# Editing a minibinder against a VapC family toxin

The starting design is a helical minibinder of 69 residues, modelled against a type II toxin-antitoxin system VapC family toxin from an unclassified Hydrogenobaculum.

Target sequence: MLLLDTNIILEIALEQDNAQECVNLLEQYDKIDFFISDFSIHSIGVILNKRNNLEKLDKLIEDLRLVLKAILSLDHYYDLKRLINIMKAFDLDFDDAYQYRIAEKYKLTIVSFDKDFDKTKLGKRTPTEILQTINH

Starting binder: SRRRYVRLALLVHIFPGEEEIKVLLEELKEVIEEEGLESEEVQEQYRKVEESMDANELHDLIFALVEMQ

Predicted starting complex, target first:
Amino acid sequence: MLLLDTNIILEIALEQDNAQECVNLLEQYDKIDFFISDFSIHSIGVILNKRNNLEKLDKLIEDLRLVLKAILSLDHYYDLKRLINIMKAFDLDFDDAYQYRIAEKYKLTIVSFDKDFDKTKLGKRTPTEILQTINH
Amino acid sequence: SRRRYVRLALLVHIFPGEEEIKVLLEELKEVIEEEGLESEEVQEQYRKVEESMDANELHDLIFALVEMQ
Repeated sequence: MLLLDTNIILEIALEQDNAQECVNLLEQYDKIDFFISDFSIHSIGVILNKRNNLEKLDKLIEDLRLVLKAILSLDHYYDLKRLINIMKAFDLDFDDAYQYRIAEKYKLTIVSFDKDFDKTKLGKRTPTEILQTINH
Repeated sequence: SRRRYVRLALLVHIFPGEEEIKVLLEELKEVIEEEGLESEEVQEQYRKVEESMDANELHDLIFALVEMQ
């Protein structure tokens, strides 16, 4: 039921300040259905390759196979026109609009640190905010 | 206990230093012992990681244990 934005995986892959929070969320894969977009996978691949770290990419893909329910994509003409409307309606860039359309189409909650989603109808949650709901 | 191995596999990404790998390896040893997975092959792989302290080898061992679940 959750769409993981690219920054959730990058926190782990790049050892960022919120990496532990992201690990704590992903280990709940047996209780929560996690999804990611094909855009996010592409972005992670480009970033790790540019950093000469294909071995980390390989291990990360193995981990994602275990924790992700599916990788989702946009494959219809209507989706492309909808992206433009989302960008205009919420003042989102194309990358964020793509993620938003995936979440909208598949009825997912966006998990992200990107505050740009806060101005949208769907909004977003952080990993800590999701974990707080599980502990109740 | 599949979750415990998955957590350790994810932690290897954020703690790839030799000292952190040593801590993760000790935690893995405890999980292996609690679950009774001390096969000869698992013990041999564990010793190899103890000598190398290599993050990728630790991840390979963890992943092999995940597949046993």

The binder meets the target mainly through helices 1 and 4. Helix 1 lays L10, L11 and I14 across a nonpolar patch made of target I12, A19, V23 and L26, while its arginines reach target E27 and D30. Helix 4 runs alongside the target helix spanning E55 to L66.

All structures and outcomes here come from computation, with nothing measured in a laboratory. Each candidate is compared with the template, the best design up to that point. Edited positions always belong to the binder.

## 1. R3S/L11M

In helix 1, R3 forms a salt bridge with target D30 and a hydrogen bond with Q28, close to the like-charged K31. L11 rests against target V23. How do serine and methionine compare?

Prediction: The pair is predicted to weaken binding and is dropped. M11 reaches target Q20 as well as V23, but S3 only grazes E27, Y29 and D30. Losing the arginine's polar links is a plausible cost, though either edit could be responsible.

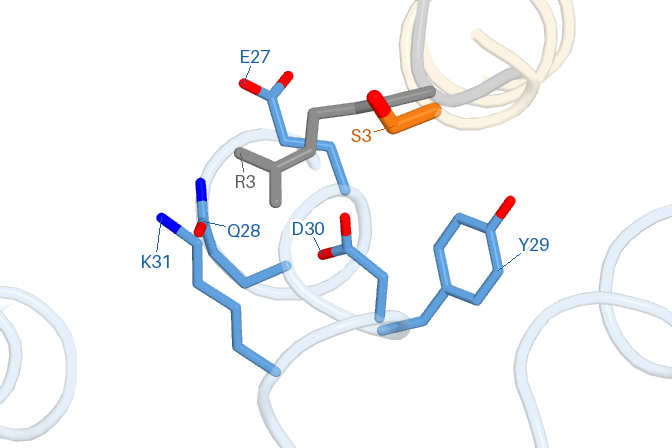
R3S beside target E27 to K31, with the old side chain gray, the new one orange and target residues blue. In every panel, a dashed line is a polar contact in that particular model; the text follows the consensus of the predictions, so the two can differ.

## 2. L11F/E67Q

L11 covers target V23, and E67 in helix 4 pairs with target R65. What happens with an aromatic ring at the first site and a neutral amide at the second?

Prediction: Predicted affinity decreases, and the template stays. The model cannot place this binder reliably, so its contacts are unknown. The ring may fit poorly, or the missing charge may matter.

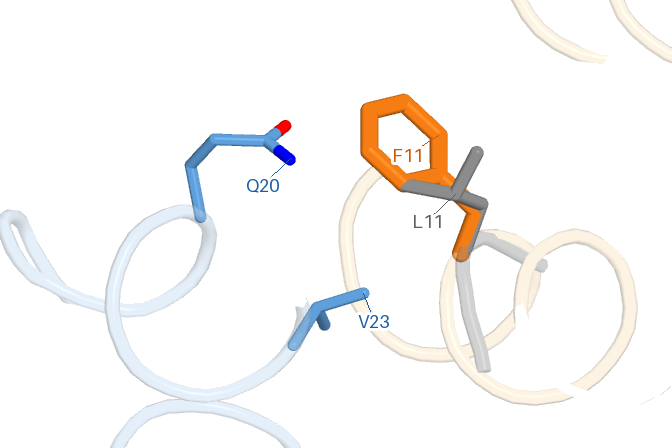
L11F with target Q20 and V23.

## 3. R7I/V66K

R7 in helix 1 makes a salt bridge with target E27 and a hydrogen bond with N24. V66 in helix 4 touches target L66. What follows when one site loses a charge and the other gains one?

Prediction: This candidate is far less likely to bind, by the model, and is set aside with no dependable arrangement. Isoleucine cannot pair with glutamate, and lysine brings charge to a nonpolar contact, so both edits are suspects.

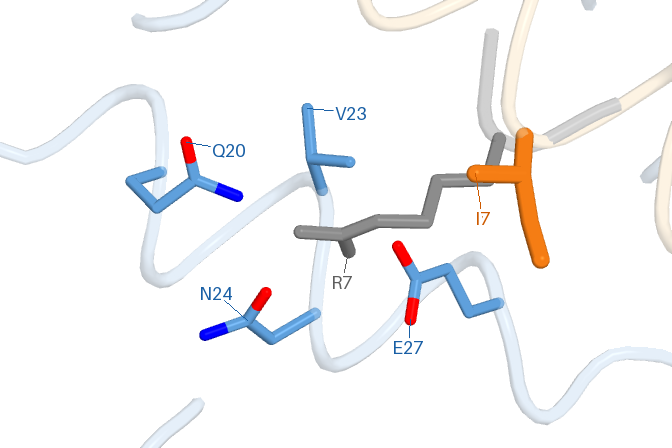
R7I with target Q20, V23, N24 and E27.

## 4. R2G/L11Q/D60Y

R2 in helix 1 brushes target Y29 and L66, and L11 sits against V23. D60 in helix 4 pairs with target K59, near the like-charged E62. How does the binder respond to replacing all three?

Prediction: Predicted affinity falls sharply, and none is kept. The docking is too uncertain to read. Glycine may loosen the helix, glutamine makes a nonpolar contact polar, and tyrosine gives up a salt bridge; their shares cannot be separated.

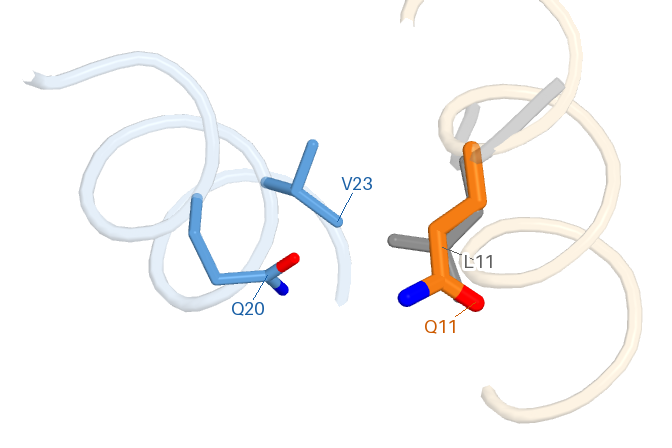
L11Q with target Q20 and V23.

## 5. R3G/L10F/P16M

R3 links to target Q28 and D30, while L10, midway along helix 1, nestles among target V23, L26 and D63. P16, in the following loop, touches target E15. What do glycine, phenylalanine and methionine bring?

Prediction: The edits are expected to weaken binding and are discarded. No trustworthy complex emerges. Glycine removes the arginine's links, and phenylalanine may crowd the space leucine fills.

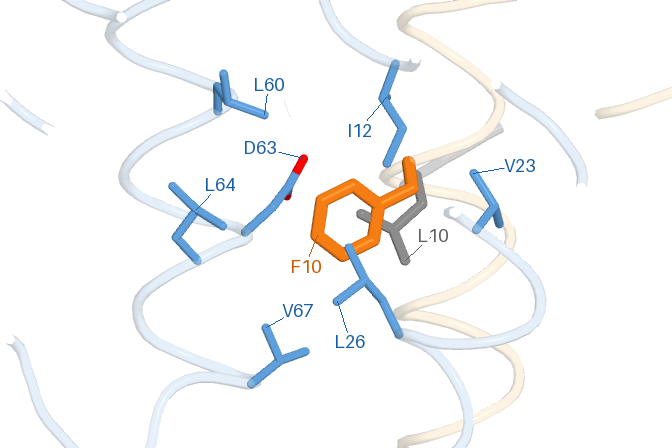
L10F among target I12, V23, L26, L60, D63, L64 and V67.

## 6. R7L/N56Q/F63V

R7 engages target N24 and E27. In helix 4, N56 hydrogen-bonds to target E55 and leans on K59, while F63 lies over target E62 and L66. How does this combination fare?

Prediction: Binding is predicted to weaken greatly, so the template is unchanged. The binder's placement is unresolved. As in candidate 3, a nonpolar residue replaces R7, which suggests the pairing with target E27 matters, although neither candidate tests it alone.

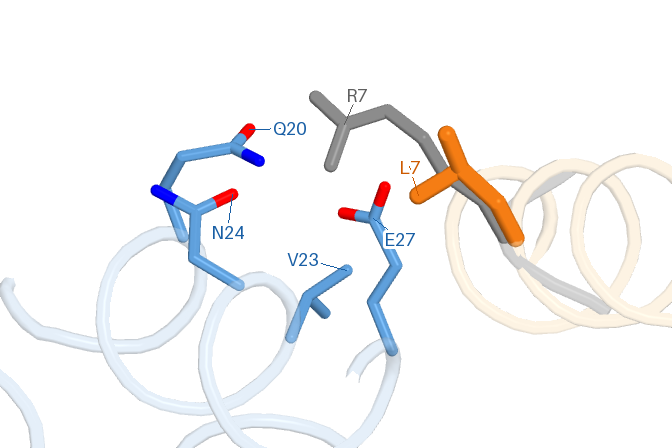
R7L with target Q20, V23, N24 and E27.

## 7. F63V/E67A

F63 covers target E62 and L66, and E67 pairs with target R65. What is the effect of shrinking both helix 4 side chains?

Prediction: Predicted affinity is essentially unchanged, and the edits are not adopted. V63 skims target E62 and R65, and A67 has no lasting partner. Binder R2 now lies against target Y29 and hydrogen-bonds to it. Neither the ring nor this salt bridge appears essential, though the new contact may offset a loss.

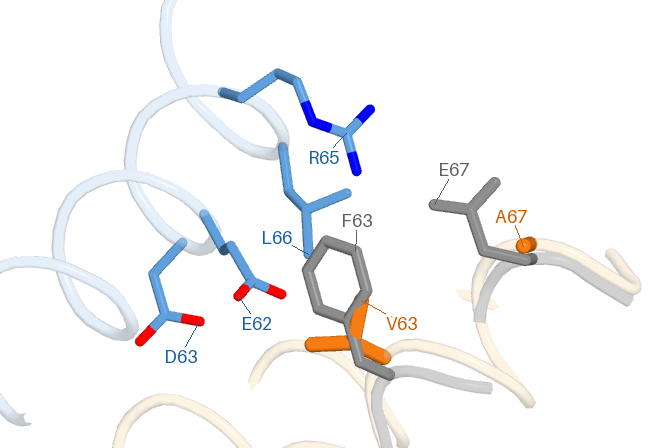
F63V/E67A with target E62, D63, R65 and L66.

## 8. F63I

F63 presents a flat ring to target E62 and L66. How does a branched aliphatic side chain compare?

Prediction: F63I is predicted to strengthen binding and enters the template. I63 makes only light contact with target E62, D63 and L66, and binder R2 gains a hydrogen bond to target Y29. Isoleucine may let the helices settle better, but the contacts do not fully explain the gain: candidate 7 has that bond too.

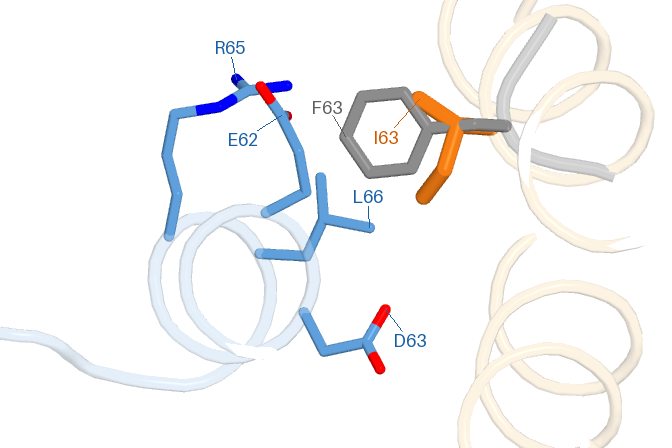
F63I with target E62, D63, R65 and L66.

## 9. R3K/R7Q

R3 pairs with target D30 and hydrogen-bonds to Q28 and the E27 backbone. R7 bonds with target N24 and E27. What changes with lysine and glutamine in their places?

Prediction: The candidate is less likely to bind, by the model, and both arginines stay. K3 keeps the salt bridge but loses the hydrogen bonds, and Q7 merely rests on target E27. Binder R2 also loses its bond to target Y29. Extra packing by binder L10, H13 and I14 apparently cannot make up for the thinner polar network.

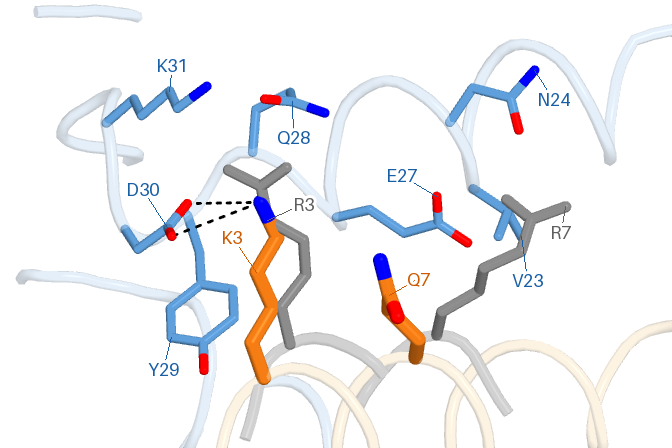
R3K/R7Q with target V23, N24 and E27 to K31.

## 10. R3M/N56E/I63L

R3 bonds with target E27, Q28 and D30. N56 lies against target E55 and K59, and I63 lightly meets target E62, D63 and L66. What do these replacements do together?

Prediction: A large decrease in affinity is predicted, and the template stands. The model finds no convincing fit. Methionine cannot form the arginine's salt bridge, and binder E56 could be repelled by target E55.

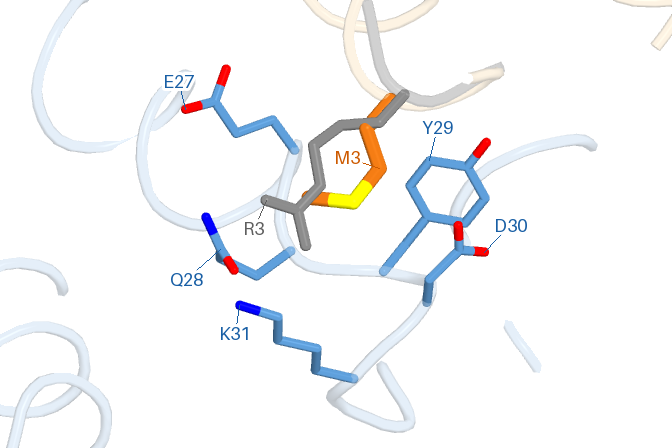
R3M with target E27 to K31.

## 11. L10Q/L11Q

L10 contacts target V23, L26 and D63, and L11 also meets V23. What if both leucines become glutamine?

Prediction: The pair is predicted to weaken binding severely and is rejected. No reliable binding geometry remains. Glutamine is close to leucine in size, so the likely problem is polar amides on a nonpolar patch, where they would shed water with few hydrogen-bond partners in return.

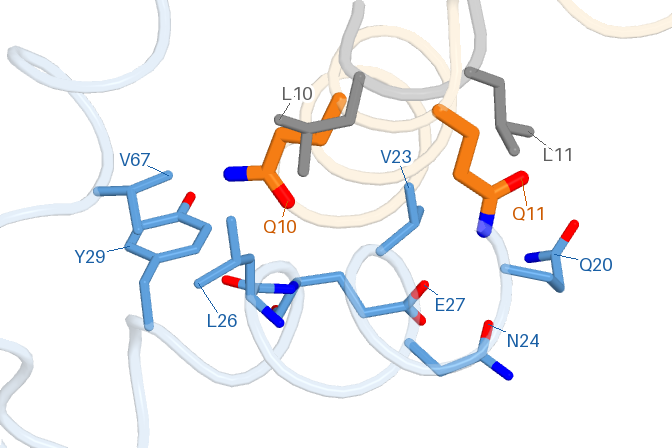
L10Q/L11Q laid onto the template's pose, with target residues including V23, L26 and E27.

## 12. I14Q

I14, at the end of helix 1, fits against target I12, A19 and Q20. How does glutamine behave here?

Prediction: Predicted affinity decreases, so isoleucine is retained. Q14 keeps only the contact with target A19, although binder R7 gains one with target V23. This single edit suggests that the site favors a nonpolar side chain able to reach target I12.

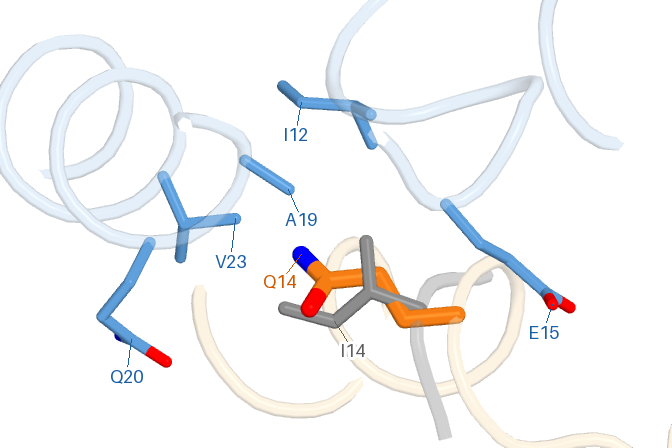
I14Q with target I12, E15, A19, Q20 and V23.

## 13. A9S/E67D

A9 in helix 1 sits just within reach of target D63, and E67 pairs with target R65. What comes of adding a hydroxyl and shortening the acid?

Prediction: This candidate is more likely to bind, by the model, and becomes the template. S9 hydrogen-bonds to target D63, while D67 preserves the salt bridge. Binder I14 gains contact with target V23, and binder I63 settles against target E62. The added hydrogen bond is an appealing explanation, but neither edit is tested alone.

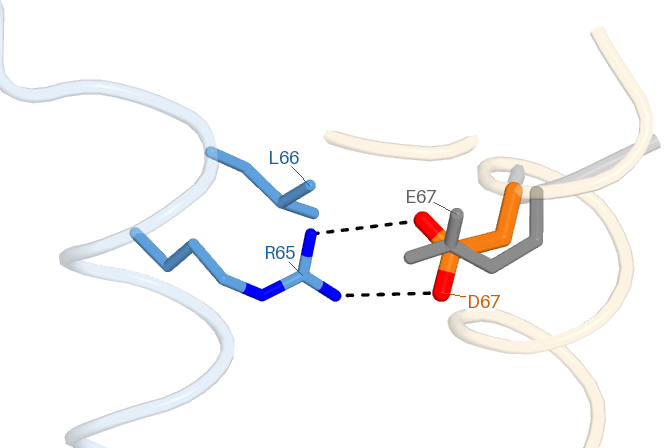
E67D with target R65 and L66.

## 14. E40P

E40 lies in helix 3 and has no persistent contact with the target. What does proline do there?

Prediction: Computed affinity stays about level, and the edit is left out. P40 is also clear of the target. Proline can disrupt helices, but this position seems to tolerate it.

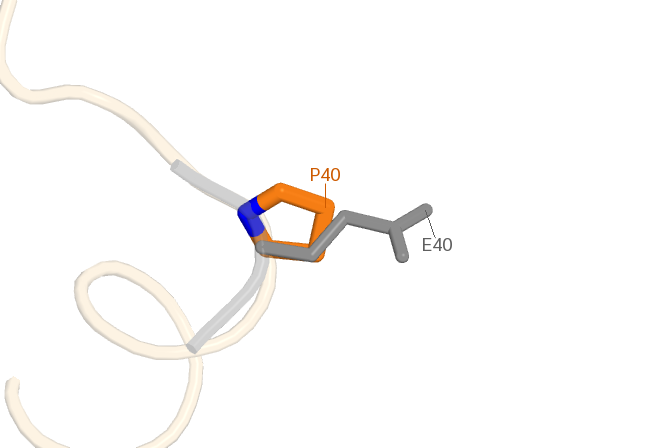
E40P, with no target residue near enough to be drawn.

## 15. L10A/L11F/I14T

These helix 1 residues share target V23. L10 also meets target L26 and D63, and I14 meets target I12, A19 and Q20. How does reshaping this face turn out?

Prediction: Predicted affinity drops steeply, and the edits are abandoned. The model cannot settle on a complex. Alanine and threonine probably leave the nonpolar patch underfilled, and a larger neighbor at position 11 does not appear to compensate.

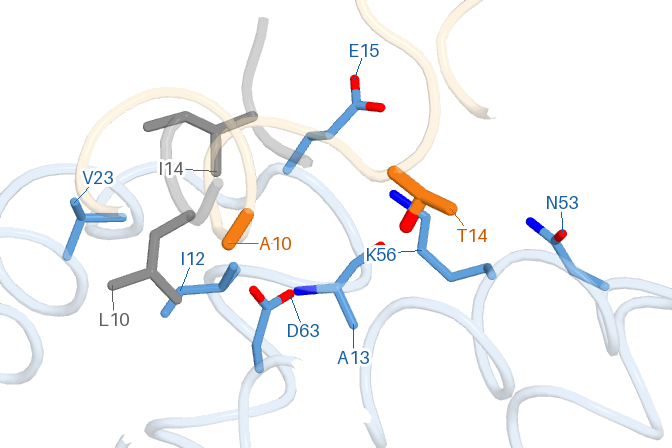
L10A and I14T laid onto the template's pose, with target residues including I12, V23 and D63.

## 16. R3M/H13E/N56K

R3 pairs with target D30. H13 in helix 1 tucks against target I12, K59 and L60, with a hydrogen bond to D63 and a backbone-mediated one to K56. N56 meets target E55 and K59. What happens when all three change charge?

Prediction: The model makes binding much less likely, and nothing carries forward. Contacts cannot be assigned with confidence. Binder E13 would face the acidic target D63, and binder K56 the basic target K59, so repulsion may compound the loss of R3.

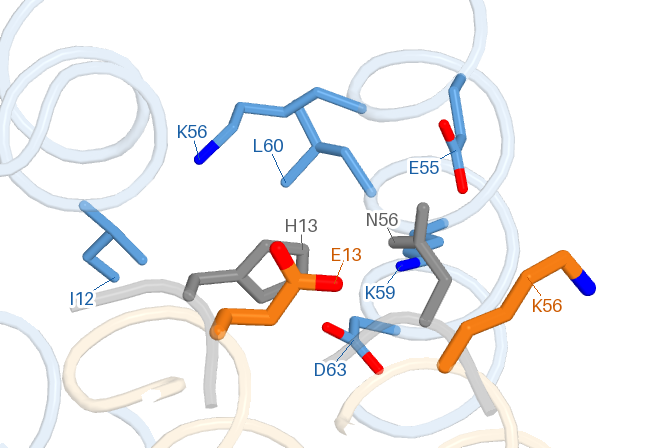
H13E/N56K with target I12, E55, K56, K59, L60 and D63.

## 17. P16N/E40P

P16 touches target E15 from the loop after helix 1, while E40 makes no lasting target contact. What results from removing one proline and adding another?

Prediction: Predicted affinity hardly moves, and the template remains. N16 hydrogen-bonds to target E15, and P40 stays out of contact. Since E40P alone is neutral, the new bond seems worth about as much as the proline contact it replaces.

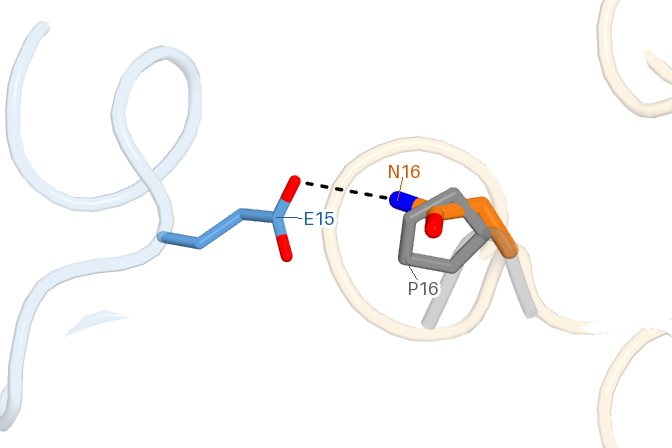
P16N with target E15.

## 18. F15R/P16N/R47D

In the same loop, F15 grazes target Q20 and P16 touches target E15. R47 in helix 3 has no regular target partner. How do a more polar loop and a charge reversal fare?

Prediction: Predicted affinity increases, and all three edits join the template. R15 hydrogen-bonds to target Q20 and N16 to target E15, while binder L10 gains contact with target E27. D47 remains off the interface. With P16N apparently neutral in candidate 17, R15 is a plausible contributor, though an indirect effect of R47D cannot be excluded.

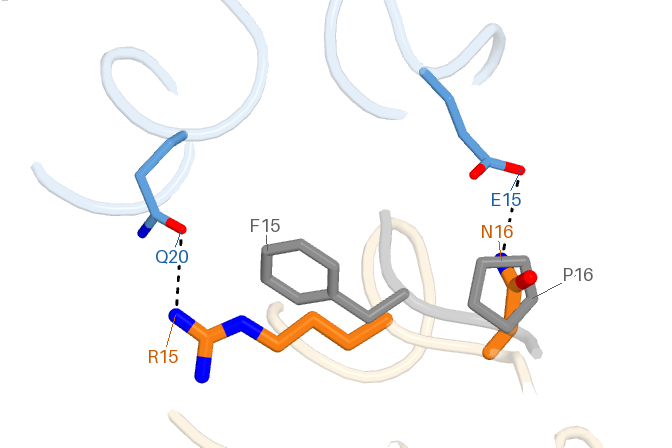
F15R/P16N with target E15 and Q20.

## What the predictions favor

The best design is candidate 18, carrying A9S/F15R/P16N/R47D/F63I/E67D. It is far more likely to bind than the start, by the model, and its interface is predicted with confidence.

Final binder: SRRRYVRLSLLVHIRNGEEEIKVLLEELKEVIEEEGLESEEVQEQYDKVEESMDANELHDLIIALVDMQ

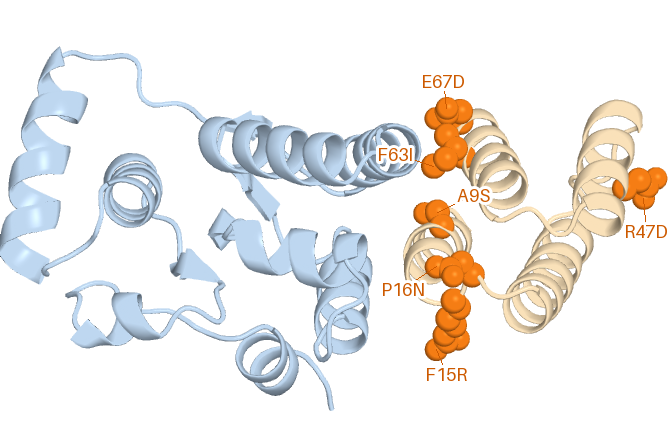
The final complex, with the target pale blue, the binder pale orange and side chains that differ from the start as orange spheres.

The predictions favor an aliphatic center on helix 1, with L10, L11 and I14 covering target I12, A19, V23 and L26. Around it they favor arginines at positions 3 and 7, facing target D30 and E27, and hydrogen-bond donors toward target D63, supplied by binder S9, H13 and H59. A polar loop with R15 and N16 suits target Q20 and E15.

On helix 4, isoleucine is preferred to phenylalanine at position 63, beside V66 on target L66. The best design also keeps N56 against target E55 and acids at positions 60 and 67 opposite target K59 and R65, although the last pairing appears dispensable.

The changes to avoid are polar or undersized residues in the nonpolar center, replacement of R3 or R7, and charges facing like charges on the target. Most of these warnings rest on combined edits; the clearest evidence for individual positions supports isoleucine at 14 and 63.